# Reading a nanobody interface, swap by swap

The target is a DUF1048 domain-containing protein from Weissella, and the sequence shown may be one domain of it. The binder is a nanobody of 114 residues. Every structure and binding effect described here is computed, with nothing measured.

Target sequence: MNLMNTFTKQLNEKKEYRAMVKRAEKLPADYFHAFKAIQSYAFTMGTIDWHLFDDVIDLLELGAAEQKPVKMIVGDDVAAFVDELIGEDRYDWQAKYRQRLNDYFKNR

Starting design: QVQLVETGGGLVQPGGSLRLSCTASGFDFSKKFMTWYRQAPGKQRELVAVILPGEAVQNYTDSVRGRFTISRDNTKNMVYLQMNSLKPEDTAVYYCNVVKSDSWGQGTQVTVSS

Here is the predicted structure of the unmutated complex.
Amino acid sequence: MNLMNTFTKQLNEKKEYRAMVKRAEKLPADYFHAFKAIQSYAFTMGTIDWHLFDDVIDLLELGAAEQKPVKMIVGDDVAAFVDELIGEDRYDWQAKYRQRLNDYFKNR
Amino acid sequence: QVQLVETGGGLVQPGGSLRLSCTASGFDFSKKFMTWYRQAPGKQRELVAVILPGEAVQNYTDSVRGRFTISRDNTKNMVYLQMNSLKPEDTAVYYCNVVKSDSWGQGTQVTVSS
């Protein structure tokens, strides 16, 4: 993989991400606030593939169009809702920090 | 093309139960959110229930919570709606769909009356 192909890929990902955020910003305020909370939670939980947020926005747009409360769409346990969407595709921060600690002592 | 076929409706007395079935095709069913809607006479179609691609998370409108259960079988491309403790206000044509689809099946009529 050459450096130019890697740079182009990173630019495309940023463009797609910004387009997704702009789409979310068009949601009614309570739906947009729910999206931001979900986004923050998902990133904290190590979400690898941010494209799941397009699916979240699809559902939030549906709920807004149907004039339903946000809770009808995301449920009472919003973390469980997001965890199912993330699945096992997540960065294991715990494993990474364990490795860093162990590596520190290998240099002794 | 998205195609949806609803079955299982009928006439029941208040307090009765029905199980609706939906066969879906034309999309990658196992990766999509599935929904049930209903349309009562003279009213707009309303979203009733949503199920995520997995079986663990289901969400419902308040009027059916605790009485209706949405489920899915990803190996058969089917989604179900188990309706218990039915009330006259549940009388409607019921439709399944996939999120973002403009295609609709014929629906299945549920009538709850004494």
């Amino acid at each position: 993989m050459n450096l130019m192909n890697t740079f182009t890929k990173q630019l495309n990902e940023k463009k797609e991400y910004r387009a997704m955020v702009k789409r979310a910003e068009k949601l009614p305020a309570d739906y947009f606030h729910a999206f931001k909370a979900i986004q923050s939670y998902a990133f904290t939980m190590g979400t690898i593939d941010w494209h799941l947020f397009d699916d979240v926005i699809d559902l939030l747009e549906l709920g807004a169009a149907e004039q339903k409360p946000v809770k009808m769409i995301v449920g009472d346990d919003v973390a469980a809702f997001v965890d199912e969407l993330i699945g096992e595709d997540r960065y294991d921060w715990q494993a990474k920090y364990r490795q860093r600690l162990n590596d520190y002592f290998k240099n002794r | 093309q998205v195609q949806l076929v609803e079955t299982g409706g009928g006439l029941v007395q208040p307090g009765g139960s029905l199980r609706l079935s939906c066969t879906a095709s034309g999309f990658d069913f196992s990766k999509k959110f599935m929904t049930w809607y209903r349309q009562a006479p003279g009213k707009q179609r309303e979203l009733v229930a949503v199920i995520l691609p997995g079986e663990a998370v289901q969400n419902y409108t308040d009027s059916v919570r605790g009485r209706f259960t949405i489920s899915r079988d990803n190996t058969k491309n089917m989604v179900y709606l188990q309706m218990n403790s039915l009330k006259p206000e549940d009388t409607a044509v019921y439709y399944c769909n996939v999120v973002k689809s403009d295609s609709w099946g014929q629906g299945t009529q549920v009538t709850v009356s004494s």

Numbering runs sequentially along each chain, without an antibody scheme.

The nanobody sits on a mostly helical surface. In CDR1, Phe33 lies against target Asp55, Leu59 and Leu85. In CDR2, Leu52 meets target Phe81, Glu84 and Leu85, the backbones of Gly54 and Val57 hydrogen-bond to target Glu84, and Asn59 bonds to the backbone of target Ile73. In CDR3, Val99 rests on target Asp58 and Leu59, while Lys100 forms a salt bridge with that aspartate.

The framework joins in too. Tyr37 touches target Glu66, Leu47 covers target Leu62, Glu66 and Met72, and Glu46 pairs with target Lys68.

Each design below alters the template, meaning the best binder so far, and is compared with it. The starting design is the first template.

## 1. Gly54 to Asn

Here is the call for Gly54 to Asn: predicted binding is sharply down. In the template, this CDR2 glycine hydrogen-bonds to target Glu84 through its backbone. The variant has no reliable placement on the target. Glycine allows tight turns and takes little room, so a side chain may disturb the loop's approach. The template stays.

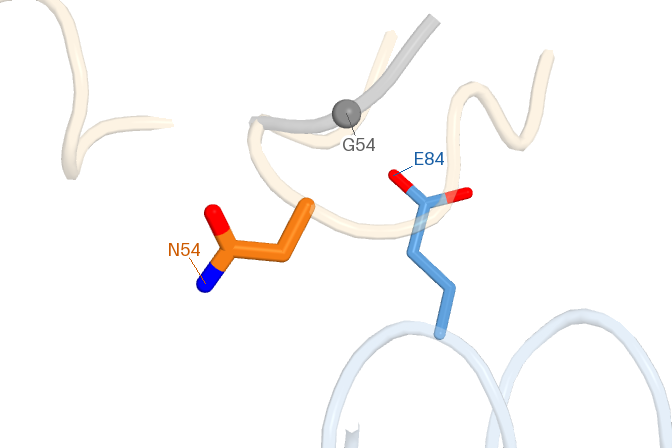
Gly54 to Asn, laid onto the template's pose near target Glu84, with the old residue gray, the new side chain orange and target residues blue. In every panel, a dashed line is a polar contact in that particular model; the discussion ignores those that don't recur across predictions.

## 2. Phe33 to Trp and Ala56 to Leu

With Phe33 swapped to Trp and Ala56 to Leu, the binder is predicted to fall far short of the template. Phe33 lies against target Asp55, Leu59 and Leu85, while Ala56 in CDR2 only grazes target Glu84. The new design finds no dependable pose. Tryptophan might crowd the leucines, but the swaps arrive together and neither can be singled out. Both are dropped.

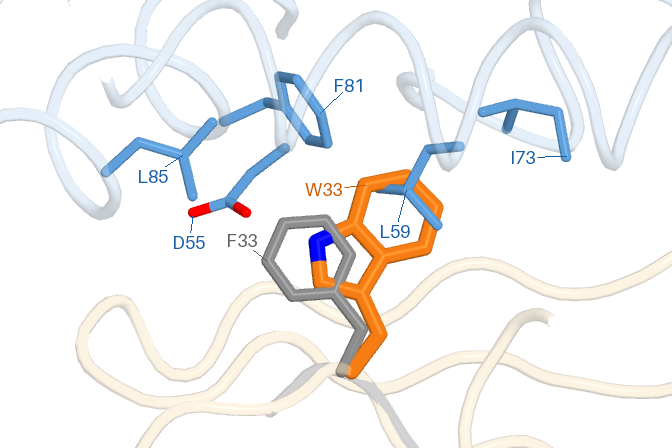
Phe33 to Trp, overlaid on the template's pose among target Asp55, Leu59, Phe81 and Leu85.

## 3. Leu52 to Tyr

Given Leu52 to Tyr, the model expects greatly diminished binding. The leucine fits against target Phe81, Glu84 and Leu85, a largely greasy patch that suits a branched hydrocarbon. With tyrosine, the complex cannot be placed with confidence. A longer, rigid ring probably fits this space poorly, and the template keeps leucine.

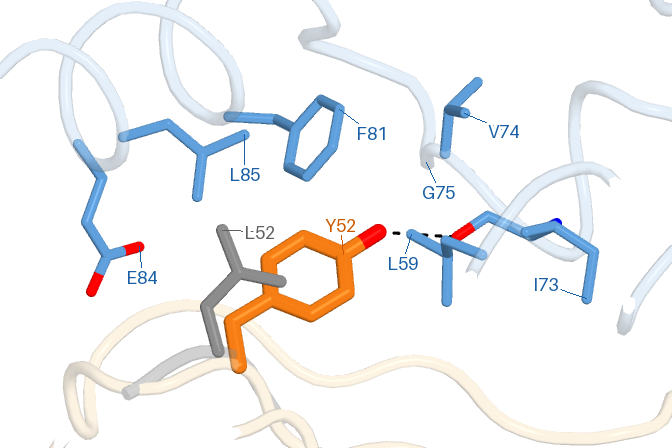
Leu52 to Tyr, with target Phe81, Glu84 and Leu85 among the residues drawn.

## 4. Ala56 to Ile

For Ala56 to Ile, the call is that predicted binding goes up. Alanine only brushes target Glu84, and isoleucine does the same, so the contacts do not explain the gain. A side chain that branches close to the backbone restricts its motion and might steady CDR2, though that is conjecture. This design becomes the template.

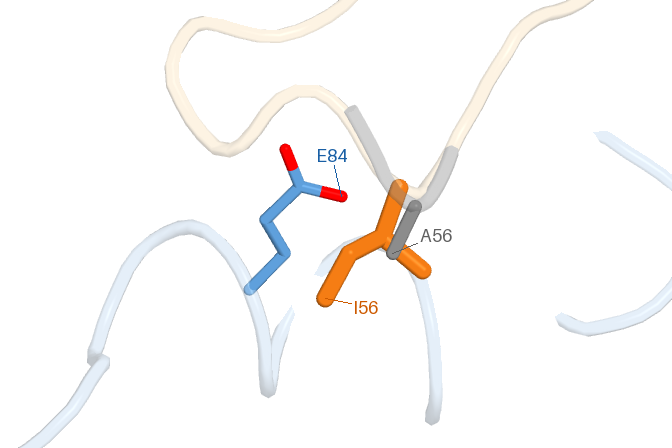
Ala56 to Ile beside target Glu84.

## 5. Thr35 to Phe

Assessed with Thr35 swapped to Phe, the binder is predicted to underperform the template badly. This CDR1 threonine makes only glancing contact with target Leu62, and the variant yields no trustworthy pose. A light contact need not mean an empty pocket: the gap may be too narrow for a ring. Threonine stays.

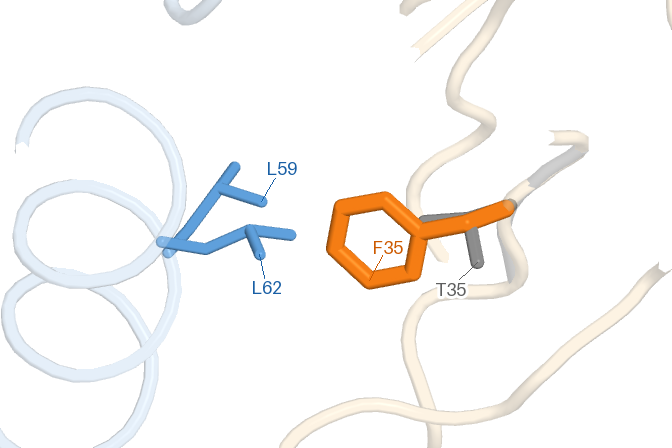
Thr35 to Phe, laid onto the template's pose near target Leu59 and Leu62.

## 6. Gly54 to Gln

Given Gly54 to Gln, expected binding is much weaker. Glutamine is longer and more flexible than asparagine, yet it too leaves the binder without a settled placement. Glycine reaches target Glu84 through its backbone, and an added amide apparently cannot make up for the room or freedom that glycine provides. The template is unchanged.

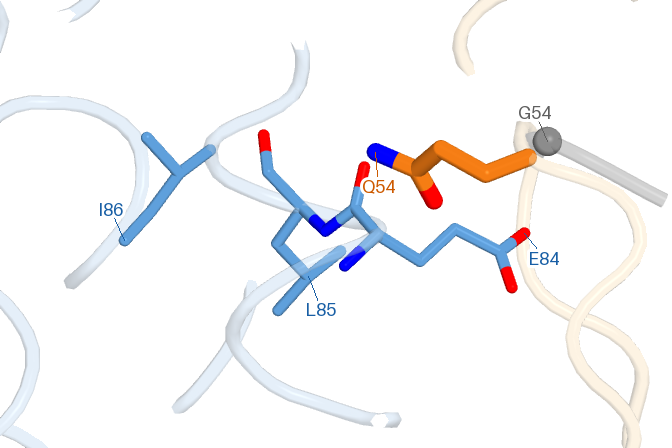
Gly54 to Gln, overlaid on the template's pose beside target Glu84, Leu85 and Ile86.

## 7. Asn59 to Gln

The call for Asn59 to Gln is a drop in predicted binding. The CDR2 asparagine hydrogen-bonds to the backbone of target Ile73. Glutamine, a carbon longer, leans against Ile73 and bonds to the backbone of target Val74 instead. The shorter amide seems better matched to the distance, and it is also less costly to hold still. Asparagine stays.

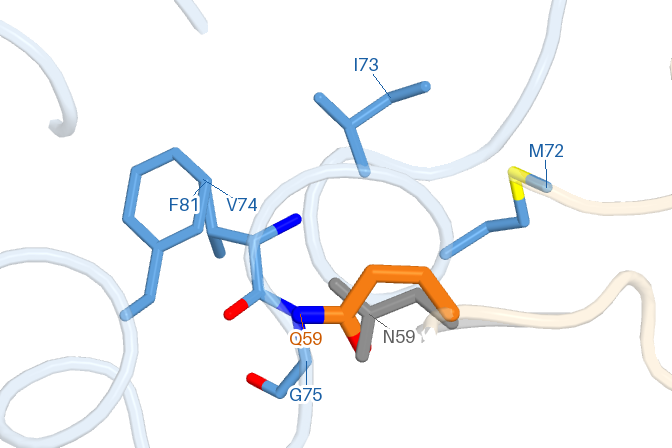
Asn59 to Gln alongside target Met72, Ile73 and Val74.

## 8. Leu52 to Tyr

Assessed on the template that now carries Ile56, Leu52 to Tyr is predicted to weaken binding. This time there is a pose to read. Tyrosine keeps target Phe81, reaches target Leu59 and hydrogen-bonds to the backbone of target Ile73, but gives up target Glu84 and Leu85.

Its neighbors pay as well. Binder Val50 leaves target Leu59, Val57 leaves target Phe81, and Glu55 loses its backbone bond to target Glu84. The ring appears to gain its own contacts by unseating the loop, and the swap is dropped.

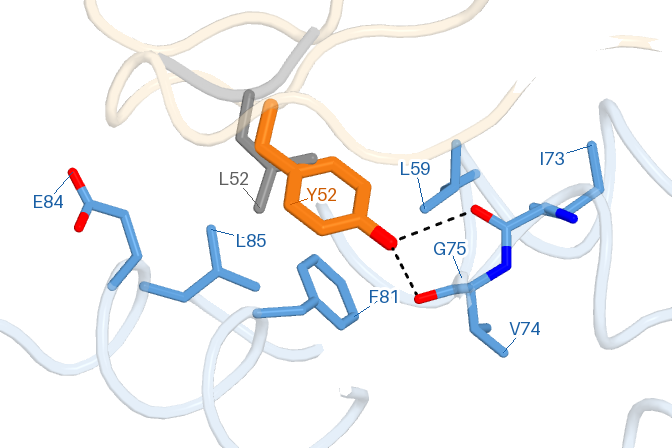
Leu52 to Tyr among target Leu59, Ile73, Phe81, Glu84 and Leu85.

## 9. Lys100 to Asn

Given Lys100 to Asn, the model expects a steep loss of binding. In this template, the CDR3 lysine lies along target Asp58 and forms salt bridges with target Asp58 and Glu61, though it also sits near the like-charged target Arg23. The variant has no credible pose. Short, neutral asparagine may offer nothing in exchange for those contacts, but this does not show that the charge itself is required. The template stands.

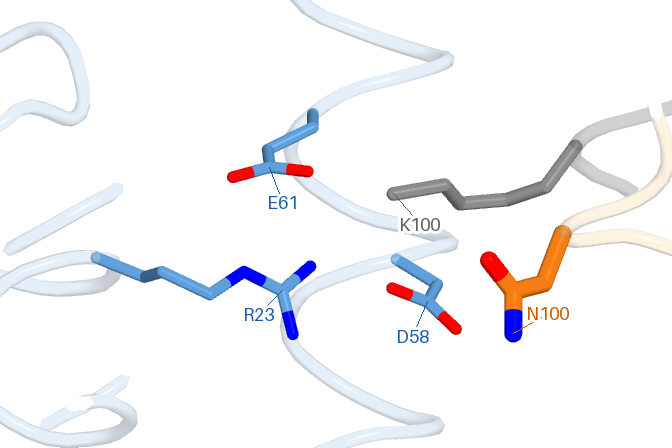
Lys100 to Asn near target Arg23, Asp58 and Glu61.

## 10. Ile56 to Val and Val99 to Phe

Here is the call for Ile56 to Val with Val99 to Phe: predicted binding is far lower. Ile56 only skims target Glu84, whereas Val99 sits directly on target Asp58 and Leu59. No reliable pose emerges. Crowding by the new ring is plausible, but trimming position 56 could also contribute. Neither swap is kept.

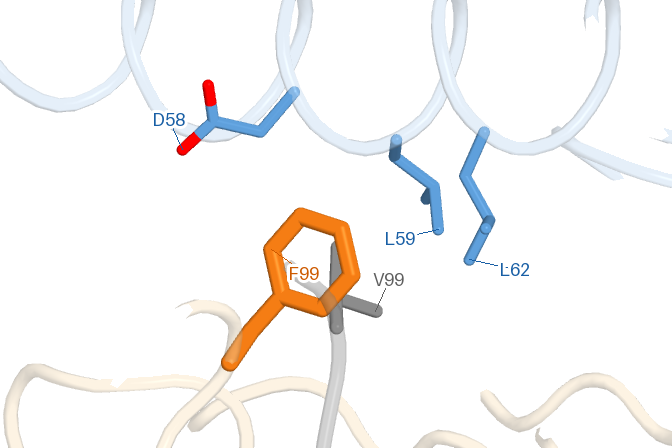
Val99 to Phe beside target Asp58, Leu59 and Leu62.

## 11. Val99 to Trp

With Val99 swapped to Trp, the binder is predicted to trail the template by a wide margin. Valine's compact fit against target Asp58 and Leu59 gives way to a complex too uncertain to read. Here the aromatic swap comes alone, which strengthens the inference that this spot on the helix has little room for a ring. Valine stays.

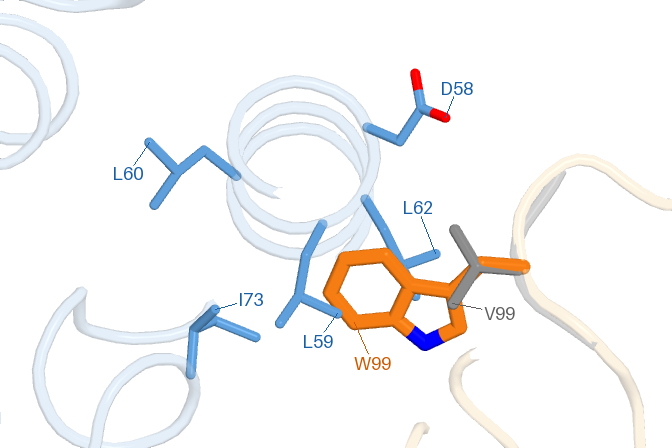
Val99 to Trp, laid onto the template's pose near target Asp58, Leu59 and Leu62.

## 12. Gly54 to Tyr

Given Gly54 to Tyr, expected binding is diminished. Again there is no dependable pose in which to look for the backbone bond to target Glu84. The setback is smaller than with either amide, so bulk alone is a poor explanation. More likely, the turn prefers to have no side chain here at all. The template keeps glycine.

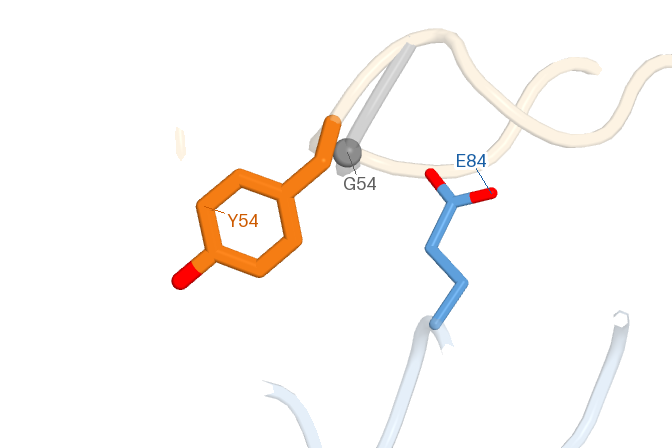
Gly54 to Tyr next to target Glu84.

## 13. Val57 to Thr and Lys100 to Pro

The call for Val57 to Thr with Lys100 to Pro is a rise in predicted binding. Threonine gives up valine's close packing against target Ala80, Phe81 and Glu84. It keeps the backbone bond to Glu84 and adds a side-chain hydrogen bond, a natural role for a hydroxyl facing a carboxylate. The backbone of binder Ile56 now bonds to that glutamate too.

Proline still touches target Asp58. It forfeits the salt bridges but removes the positive charge near target Arg23, and it may stiffen CDR3. The credit cannot be divided between the swaps, and both enter the template.

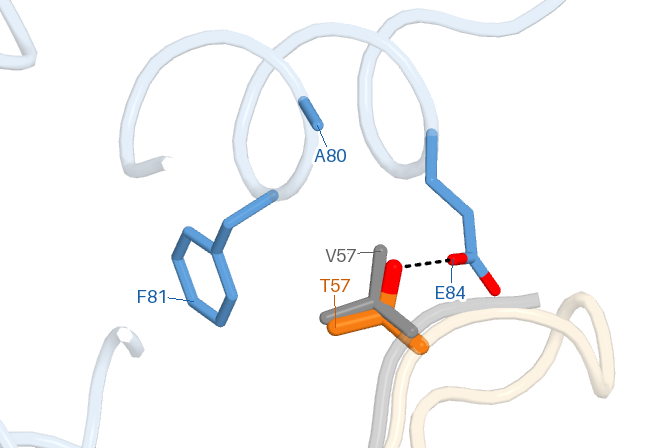
Val57 to Thr beside target Ala80, Phe81 and Glu84.

## 14. Glu55 to Gly

Assessed with Glu55 swapped to Gly, the binder is predicted to outperform the template. The backbone bond from this CDR2 position to target Glu84 survives, as it needs no side chain. Elsewhere, binder Phe33 gains contact with target Phe81, Asn59 settles against target Ile73, and framework Thr61 hydrogen-bonds to target Lys68. Removing an acid near Glu84, or freeing the turn, may let the whole binder sit closer. This is the new template.

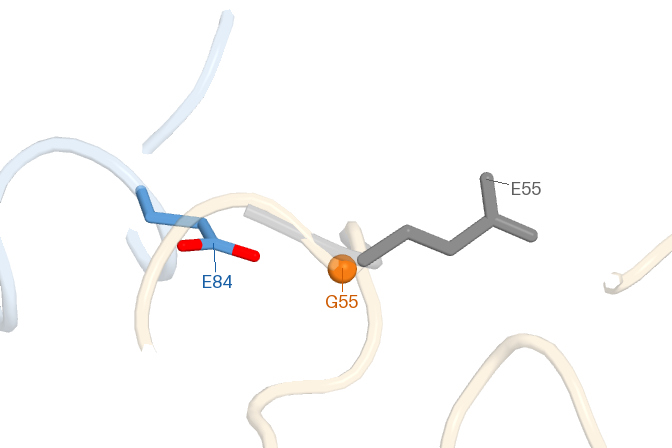
Glu55 to Gly near target Glu84.

## 15. Leu52 to Phe

Given Leu52 to Phe, the model expects much poorer binding. Phenylalanine keeps leucine's contacts with target Phe81, Glu84 and Leu85 and adds target Leu59, which binder Val50 no longer reaches. That exchange hardly explains so large a loss. Still, tyrosine also fared poorly, and this ring has no hydroxyl, so aromatic shape is the likelier problem. Leucine stays.

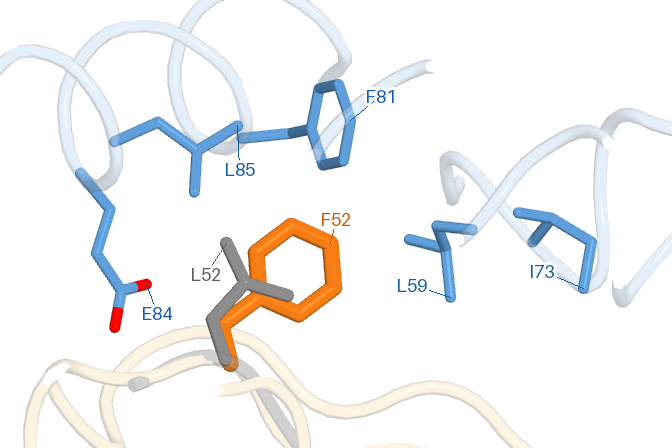
Leu52 to Phe among target Leu59, Phe81, Glu84 and Leu85.

## 16. Pro100 to Asp

For Pro100 to Asp, the call is that predicted binding goes down. Proline rests against target Asp58, whereas the new aspartate brings a negative charge close to it. Binder Val50 also loses target Leu59, and Thr61 loses its bond to target Lys68. Repulsion between the acids, perhaps with a looser CDR3, could shift the binder enough to affect these distant contacts. The template keeps proline.

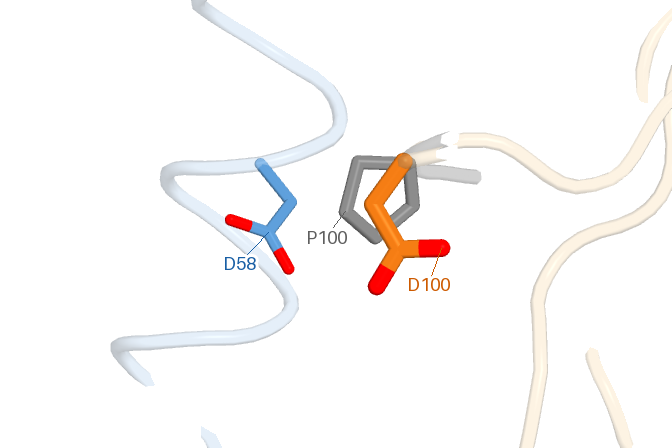
Pro100 to Asp facing target Asp58.

## 17. Leu52 to Glu and Pro53 to Asp

With Leu52 swapped to Glu and Pro53 to Asp, the binder is predicted to do far worse than the template. Leu52 covers target Phe81, Glu84 and Leu85, and Pro53 also rests on that leucine. The variant has no convincing pose. Acids are an unlikely match for a greasy patch bordered by a glutamate, and losing proline may loosen the turn. Their separate effects are unknown, and both swaps are dropped.

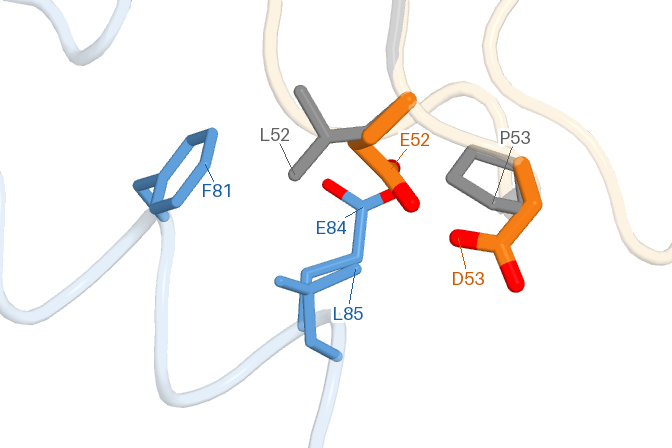
Leu52 to Glu and Pro53 to Asp, overlaid on the template's pose near target Phe81, Glu84 and Leu85.

## 18. Gly55 to Tyr and Asn59 to Leu

Given Gly55 to Tyr and Asn59 to Leu, expected binding falls steeply. In the template, Gly55 bonds through its backbone to target Glu84, and Asn59 both touches target Ile73 and bonds to its backbone. The variant cannot be placed reliably. Leucine's side chain cannot form that hydrogen bond, and tyrosine may hinder the turn, so either swap could be responsible. The template stays.

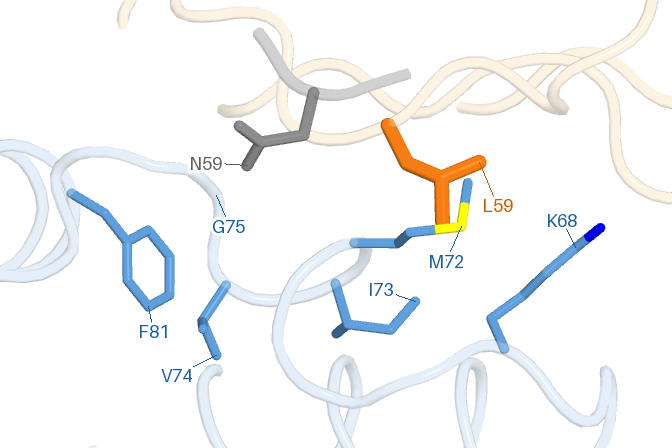
Asn59 to Leu beside target Met72, Ile73 and Val74.

## The resulting binder

The best binder is design 14, which carries Glu55 to Gly, Ala56 to Ile, Val57 to Thr and Lys100 to Pro. It is predicted to bind far better than the starting design, although confidence in its modelled interface is only moderate.

Final sequence: QVQLVETGGGLVQPGGSLRLSCTASGFDFSKKFMTWYRQAPGKQRELVAVILPGGITQNYTDSVRGRFTISRDNTKNMVYLQMNSLKPEDTAVYYCNVVPSDSWGQGTQVTVSS

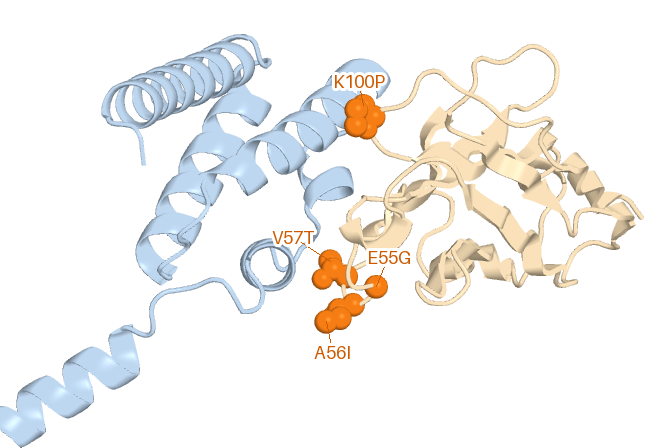
The whole final complex, with the target pale blue, the binder pale orange and the side chains that differ from the start as orange spheres.

## What this target wants

The predictions favor a CDR2 that wraps its backbone around target Glu84. Binder positions 54 through 57 all hydrogen-bond to it, with glycine preferred at 54 and 55 and isoleucine preferred over alanine at 56. Thr57 adds a side-chain bond, though its benefit is seen only together with Pro100. At binder position 59, the short amide of asparagine suits the backbone of target Ile73.

The target's hydrophobic surface of Leu59, Leu62, Phe81 and Leu85 is met by binder Phe33, Val50, Leu52, Pro53 and Val99. The predictions favor keeping leucine at 52, valine at 99 and the small threonine at 35, with uncharged proline at 100 against target Asp58. Framework Tyr37, Glu46, Leu47 and Thr61 cover the region of target Glu66, Lys68 and Met72, but no design tests alternatives there.

The swaps to avoid, on these predictions, are aromatic rings at binder positions 35, 52 and 99, side chains at 54, a longer amide at 59, asparagine at 100, and acids facing target Asp58 or Glu84.